# Nanobody interface changes against the UPF0215 protein EYP68_07430

The target is the UPF0215 protein EYP68_07430 from a Thermoproteota archaeon. Its site combines a helical surface, where hydrophobic and charged side chains lie together, with neighbouring loops and strands. All structures and outcomes here are predictions, and none rests on a binding measurement.

Target sequence: MKEYIRLLAIDDSPFRRNYDENTFLVGLTFRGMILERADKVAITVDGEDAQRGIMRLYELGGREANLILLHGTTFGGFNIVNITALWRQTKVPIAAFLEKPPRGDVVLRALDRLFPRKIHVFLSNPGYEEFNTPKGTLYCAHVGISGNEVQELISKYSIESKLPEPIRMAHIIAGLLGRE

Starting nanobody: QVQLVESGGGSVQAGGSLRLSCVASGDISRILVMGWFRQAPGKEREGVAALSTFIDITYYADSVKGRFTVSLDNAKNTVYLQMNSLKPEDTALYYCAASSGVYGGWLDPKTYNYWGQGTQVTVSA

In silico complex, binder last:
């Protein structure tokens, strides 16, 4: 029998750099594997409002989430979230996932050239930890939840890919919005 | 394999200065981040300062900002920690660390693959 945990899974929509001023965050609220609602909020490309957008999605879901799942910590380009700050604000554990090894060297070079004042936010996040799955290595930065608890989450919710299903679904829906 | 050897620790009075060195050897071409950590008795290991080996970026804990400077001599494969205006609270075993990745969390011990054995710094009142 599956445990009934309330999950908020968040990803951002594609956008055209140098053309789009805004993009979307998509939030999917789950009870276990059951999708209960989908919401979207606008954020500024390369802005500073992604954390506020996540808070809005959390509020739209009735503040019932026990765990917030993110697809990375950068949204809408260089709209960077400090997941420790988000955790302190919500009191809800945060797990941010990447399927590929983080290319922090590429991100730092871009930030140094384009948004040097955001480097401190990027460097202040918890580091990504490696988790092995049957489909390969998954990367997770987490706060308010232990590495063992992240492994349990992966074992229960990663089915079609390395990513937990709620994040995989958020990515699909966020992609749909970028087709406008 | 990467080896890290710290040196330069010692005892000083409050207000004094020390310079720590960490010599890296072995397969160091893939090292992208180097940092300094410290651990006082009964406390958890905490990040002090870190730098990139590929661009001019440094990052400091708030508790040492303005007093400590981290630097790298690529020709000698040596990272330095210049510690000025030392306080008794800076007393700890200081570790050099290195990572082959840039995963964020430059003051987070989990992001570092390689560690030295430490050098003691003692600051008396």
């Amino acid at each position: 029998m599956k445990e009934y945990i309330r999950l908020l899974a968040i990803d951002d929509s594609p956008f055209r750099r140098n053309y789009d001023e805004n993009t979307f965050l998509v939030g999917l609220t789950f009870r276990g594997m059951i999708l209960e609602r989908a919401d979207k909020v606008a954020i500024t490309v390369d802005g500073e409002d992604a954390q506020r957008g996540i808070m809005r999605l959390y509020e739209l879901g009735g503040r019932e989430a026990n765990l917030i799942l993110l697809h990375g910590t950068t949204f809408g380009g260089f709209n960077i979230v400090n997941i420790t700050a988000l955790w302190r604000q919500t009191k809800v554990p945060i797990a941010a996932f990447l399927e590929k090894p983080p290319r922090g060297d590429v991100v730092l070079r871009a930030l140094d050239r384009l948004f040097p004042r955001k480097i401190h936010v990027f460097l202040s996040n918890p580091g990504y930890e490696e988790f092995n799955t049957p489909k390969g290595t998954l990367y997770c930065a987490h706060v308010g939840i232990s590495g063992n608890e992240v492994q349990e989450l992966i074992s229960k919710y990663s089915i079609e890919s390395k990513l937990p299903e709620p994040i995989r679904m958020a990515h699909i829906i966020a992609g749909l919005l970028g087709r406008e | 394999q990467v080896q890290l050897v710290e040196s330069g620790g010692g005892s000083v009075q409050a207000g004094g200065s020390l310079r720590l060195s960490c010599v890296a050897s072995g397969d160091i071409s893939r090292i992208l981040v180097m940092g300094w950590f410290r651990q006082a008795p009964g406390k958890e290991r905490e990040g002090v300062a870190a730098l990139s080996t590929f661009i001019d970026i440094t990052y400091y804990a708030d508790s040492v900002k303005g007093r400590f400077t981290v630097s790298l001599d690529n020709a000698k494969n040596t990272v330095y920690l210049q510690m000025n205006s030392l306080k008794p609270e800076d007393t700890a075993l200081y570790y050099c660390a290195a990572s082959s990745g840039v995963y964020g969390g430059w003051l987070d011990p989990k992001t570092y693959n390689y560690w030295g054995q430490g050098t003691q710094v003692t600051v008396s009142a």

Residues are numbered sequentially along each chain rather than by an antibody scheme. Each design is made from, and compared with, the best sequence so far, called the parent sequence. Residues belong to the nanobody unless marked as the target's.

## CDR2 and CDR3 along the target's helices and loops

The first design combines F54Y and Y59L in CDR2 with Y103K in CDR3. In the parent sequence, F54 lies against target D105 and R109, Y59 against target L123 and S124, and Y103 against target P102. The design ranks far lower and has no reliable pose. Losing two aromatic rings may cost packing surface, but the three effects cannot be separated.

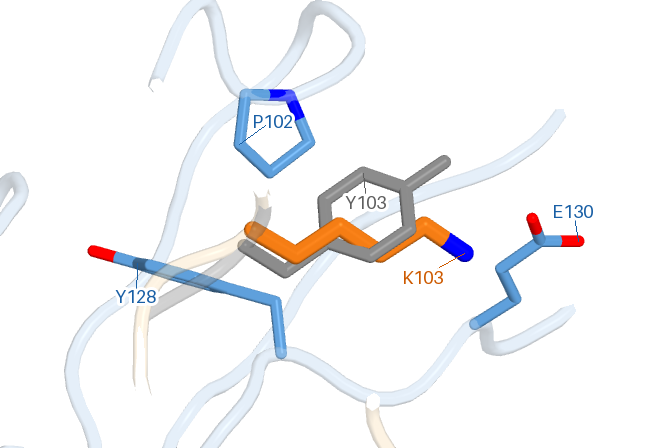
Y103K is shown near target P102, Y128 and E130, with the old side chain gray, the new one orange and target residues blue. Dashes in these pictures mark polar contacts in a single prediction; a bond that most other predictions lack is treated as absent in the text.

Y59K, G104T and G105Y come next. Y59 contacts target L123 and S124, G104 grazes the target around F122 to G127, and G105 forms backbone hydrogen bonds with target L123 and N125. By the model, this design is much less likely to bind. Its placement is uncertain, perhaps because side chains at the glycine positions obstruct a close approach of the backbones.

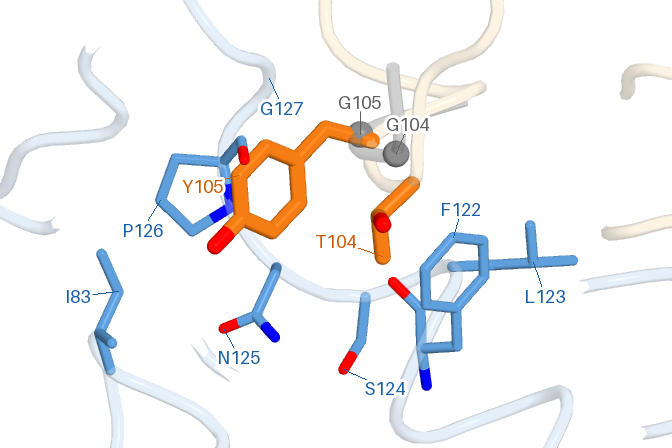
G105Y and G104T are overlaid on the parent pose, near target F122 through G127.

Another design carries M34V, I57T, S100R and T111Q. I57 rests on target L108 and I119, and T111 on target G127, while M34 and S100 make no lasting contact. Predicted affinity increases, and all four changes enter the parent sequence. Q111 hydrogen-bonds to the backbone of target Y128, whereas T57 only brushes target I119 and L123. F54 also gains target L108, and Y59 loses target S124. Glutamine's longer reach may contribute, although no change is isolated.

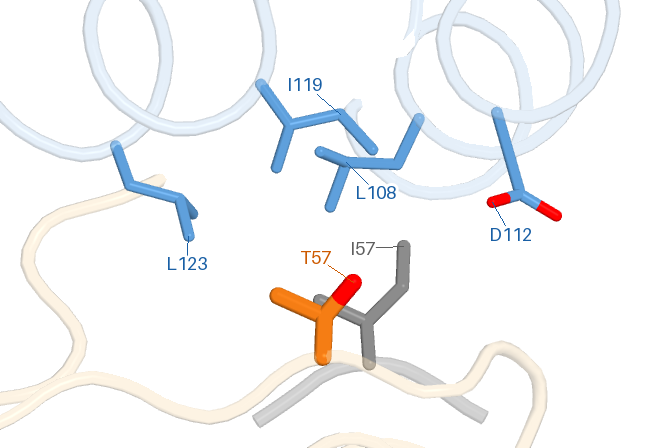
I57T is shown with target L108, D112, I119 and L123.

D108S removes a CDR3 charge that has no steady target partner in this parent sequence. The design ranks about the same, and D108 is kept. Serine makes no steady contact either, suggesting that the charge matters little here.

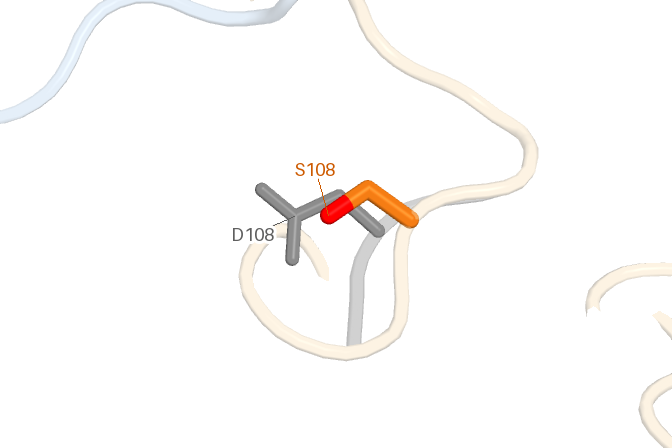
D108S is shown with no target residue near enough to draw.

## Aromatic side chains and their neighbours

I55V, Y59I, Y103F and G104L are applied together. I55 contacts target L108 and D112, Y59 contacts target L123, and G104 skims target G127. Y103 now lies against target P101, P102 and Y139 and shares a backbone hydrogen bond with target Y128. The design is predicted to bind much more weakly, and no dependable pose emerges. Reduced CDR2 packing or crowding at position 104 could each be responsible.

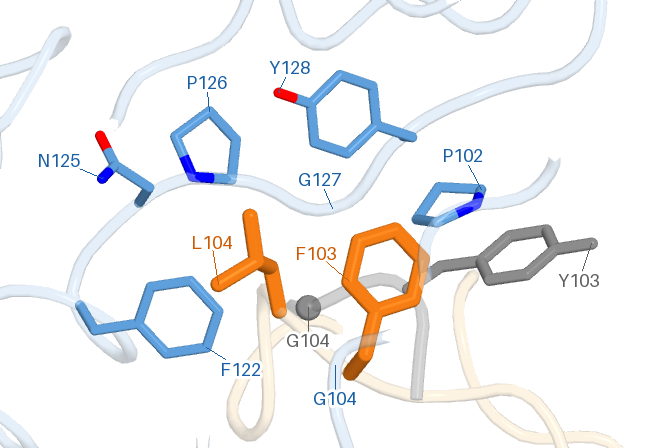
Y103F and G104L are shown with target residues including P102, F122 and Y128.

W106Y alters a CDR3 residue that sits on target L108 and L123. The change is predicted to be harmful. Tyrosine retains both contacts, Y59 gains target H120 and D108 hydrogen-bonds to the backbone of target G127, but Q111 loses its bond to target Y128. The broader tryptophan ring probably covers the two leucines better.

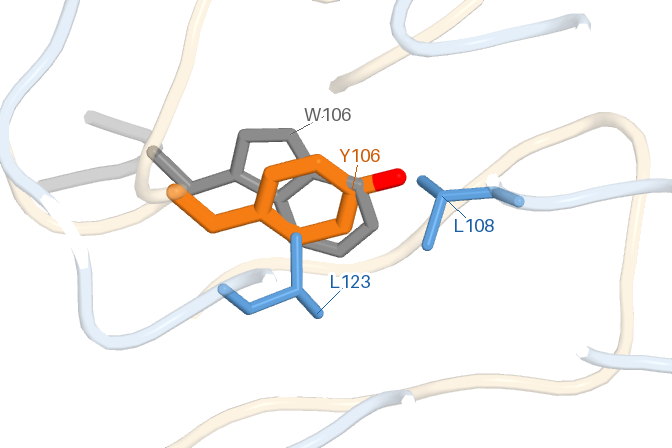
W106Y is shown beside target L108 and L123.

F54Y alone adds a hydroxyl to the ring lying against target D105, L108 and R109. Predicted affinity decreases sharply. Y54 keeps those partners, but CDR3 contacts rearrange. V102 loses its backbone hydrogen bond to target G104 and its contact with target D105, while Y103 loses its bond to target Y128 and gains target G104 and F122. The hydroxyl may not fit without disturbing how the neighbouring loop sits.

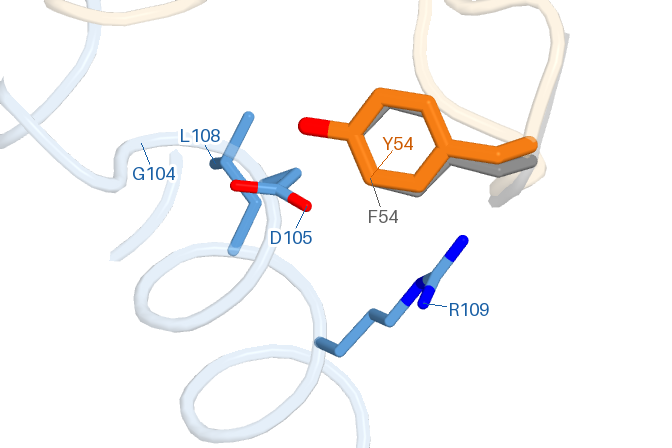
F54Y is shown with target G104, D105, L108 and R109.

Y103R replaces the ring that contacts target P101, P102 and Y139 with a flexible, positive side chain. This design ranks lower. Arginine keeps target P102 and the backbone bond to target Y128, and forms a salt bridge with target E130, but gives up target P101 and Y139. The charge pair apparently does not repay the lost ring packing.

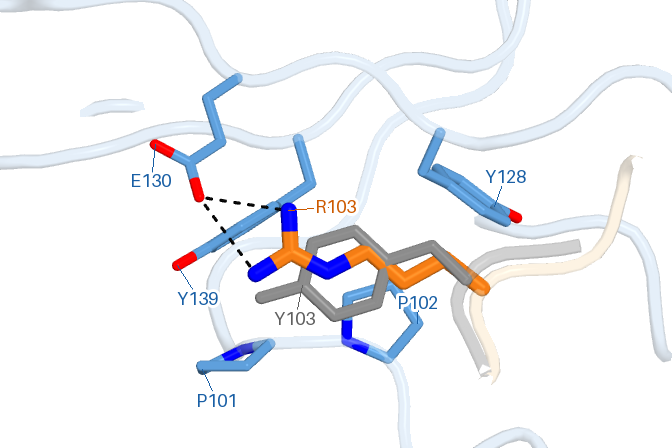
Y103R is shown among target P101, P102, Y128, E130 and Y139.

Y103W replaces the same tyrosine, accompanied by R30K and G101Q at positions without steady target contact. The design is predicted to bind more tightly and becomes the parent sequence. W103 leaves target P101 but lies against target P102, Y128, E130 and Y139, with the backbone bond intact. K30 and Q101 form no steady contacts, so the larger ring is the likeliest explanation, though it is not tested alone.

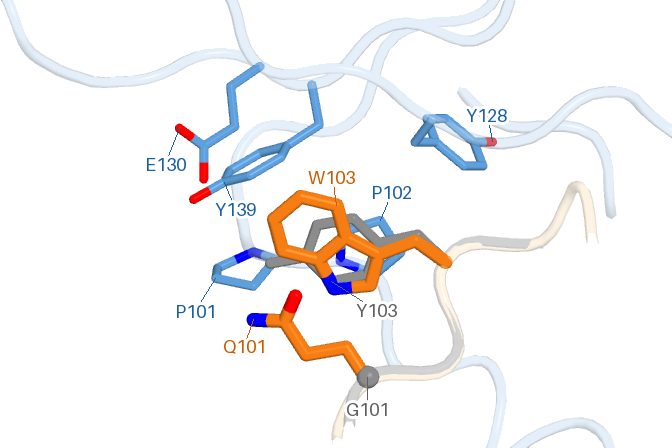
Y103W and G101Q are shown with target P101, P102, Y128, E130 and Y139.

The next design joins F54Y, T57K, W103F and G104A. F54 rests on the target helix and W103 on the patch around target Y139, while T57 lightly touches target I119 and L123, and G104 target G127. Binding becomes far less likely, by the model, and the pose is unresolved. F54Y, already harmful alone, may explain much of this, leaving the other changes hard to judge.

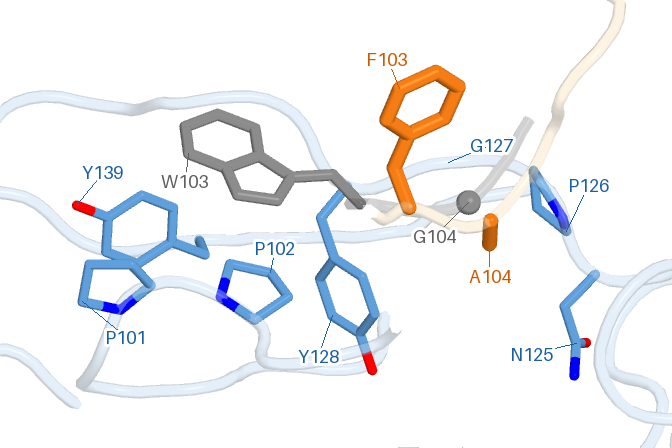
W103F and G104A are overlaid on the parent pose, near target P102, G127, Y128 and Y139.

## Contact loops and the positions around them

I28T in CDR1 and L107P and P109E in CDR3 alter residues with no steady target contact. The design ranks far lower and cannot be placed reliably. Direct contacts do not explain this. Proline restricts the backbone, so adding one and removing another may reshape CDR3.

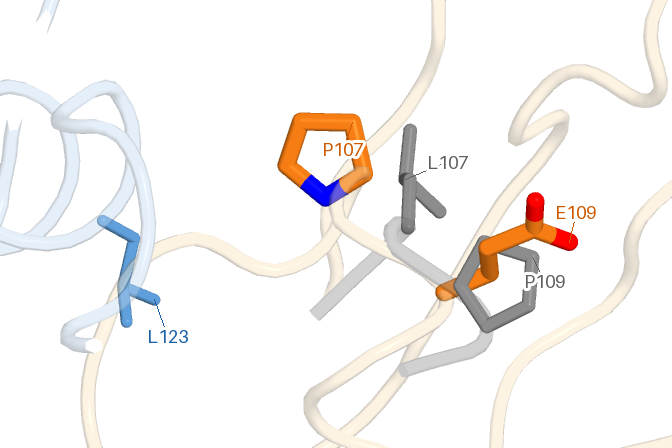
L107P and P109E are shown with target L123.

F54W, I55F, G104R and G105A each enlarge a residue. F54 and I55 together cover target D105, L108, R109 and D112, while the glycines skim the target loop from N125 to G127. Predicted binding is much weaker, with no trustworthy pose. The added bulk plausibly crowds surfaces that already fit closely.

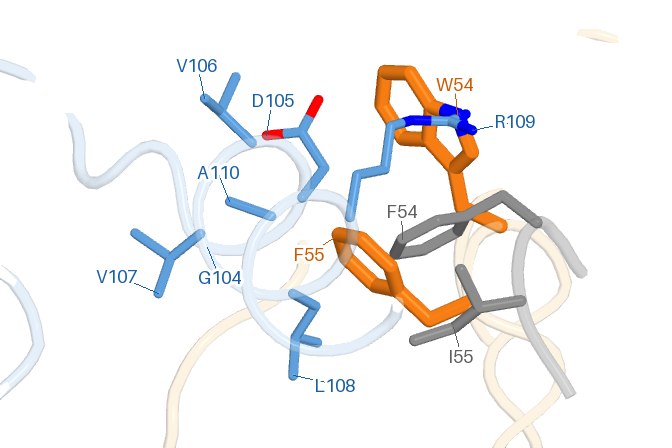
F54W and I55F are overlaid on the parent pose, beside target G104 through A110.

F54Y is then combined with K110P and Q111K. F54 contacts target D105, L108 and R109, K110 grazes target E129, and Q111 bonds to the backbone of target Y128. The set is predicted to be very harmful, and no clear pose results. F54Y could suffice, although a new proline and the loss of the glutamine may add to the cost.

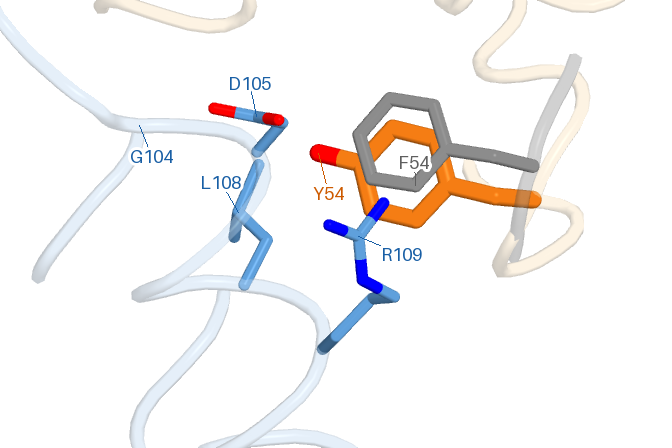
F54Y is shown against target G104, D105, L108 and R109.

L107P alone changes the residue following W106, a leucine without a steady target partner. Predicted affinity falls steeply. Proline makes no steady contact either, but the nanobody shifts. Y59 loses target L123, and V102 trades target D105 and its bond to target G104 for target L108 and L123. Q101 gains a hydrogen bond to the backbone of target Y128. Proline probably distorts CDR3, which may also account for the earlier design containing it.

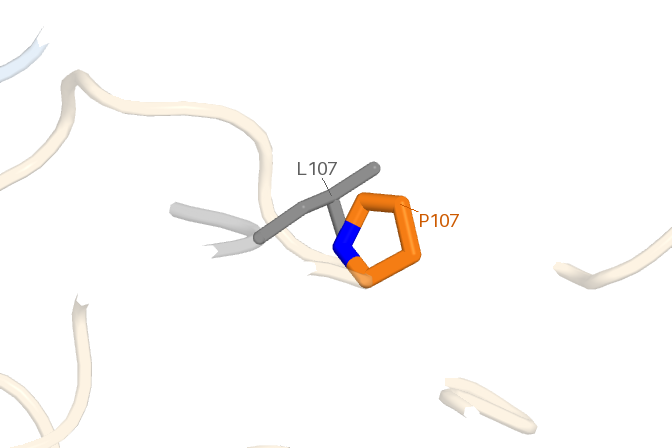
L107P is shown with no target residue within drawing range.

F54V, Y59W, V102L and Q111S change residues that respectively contact the target helix around L108, target L123, target G104 and D105, and target Y128. The design ranks far below the parent sequence. In a shifted pose, V54 retains only target R109, W59 just reaches target H120, L102 adds target L108, and S111 has no steady partner. W103 loses target E130 and its bond to target Y128, and W106 loses target L108. The altered side-chain sizes seem to unseat both loops, with no single cause identifiable.

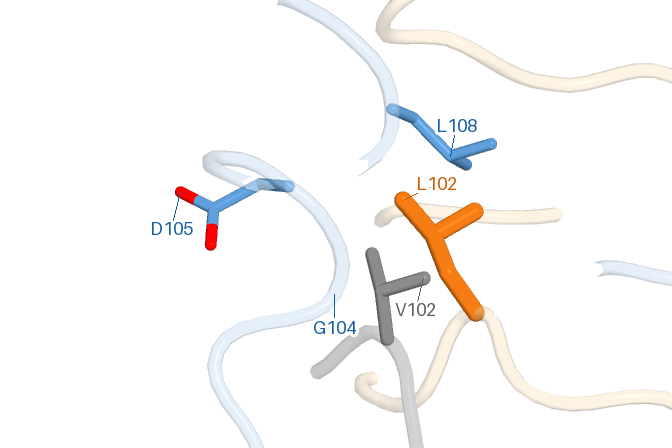
V102L is shown with target G104, D105 and L108.

V34M restores the starting residue at a CDR1 position where valine makes no steady target contact. The change is predicted to be helpful and is kept. Methionine has no steady partner either, so contacts do not explain the gain; it may support the loops from within the nanobody. The earlier design containing M34V may thus have improved despite that change.

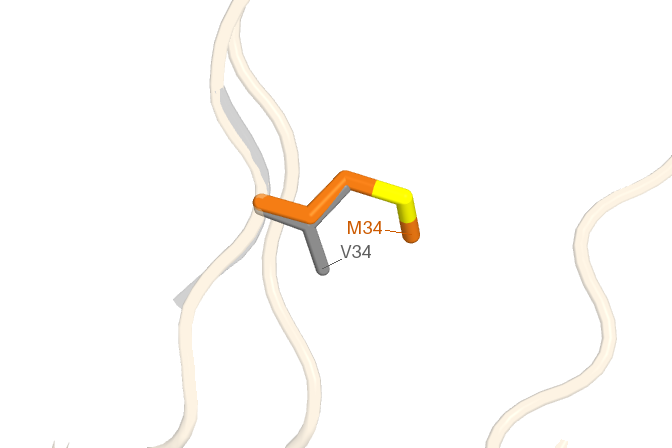
V34M is shown with no target residue close enough to appear.

## The whole interface

The V34M design is the best overall. It differs from the start by R30K, I57T, S100R, G101Q, Y103W and T111Q, ranks far higher, and has a confidently predicted interface.

Final nanobody: QVQLVESGGGSVQAGGSLRLSCVASGDISKILVMGWFRQAPGKEREGVAALSTFIDTTYYADSVKGRFTVSLDNAKNTVYLQMNSLKPEDTALYYCAASRQVWGGWLDPKQYNYWGQGTQVTVSA

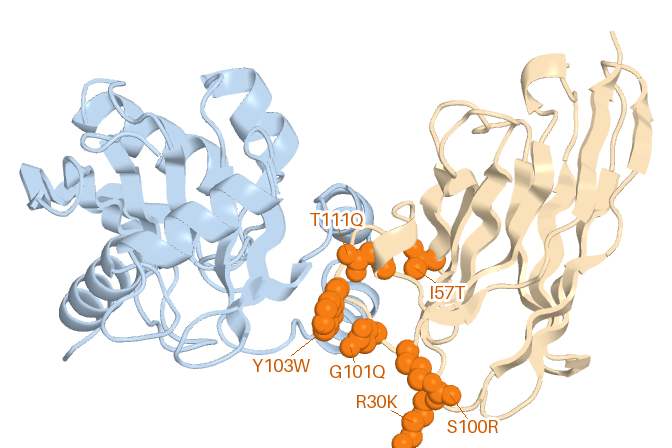
The final complex is shown with the target pale blue, the nanobody pale orange and side chains that differ from the start as orange spheres.

The predictions favor closely fitted hydrophobic side chains on the target's helices: F54 and I55 around target L108 and R109, L32 and V102 at target D105, and Y59 and W106 at target L123. Single changes support phenylalanine at 54 and tryptophan at 106 over tyrosine. At 103 they favor a broad aromatic ring against target P102 and Y139, with tryptophan in the best design. Hydrogen bonds to the target backbone complete the interface, from V102 to target G104 and from W103 and Q111 to target Y128. Away from the contacts, methionine is preferred to valine at 34.

The clearest changes to avoid are F54Y and L107P, followed by W106Y and arginine at 103, despite its salt bridge. The predictions also favor keeping Y59 and the glycines at 104 and 105, although that evidence comes only from combined changes.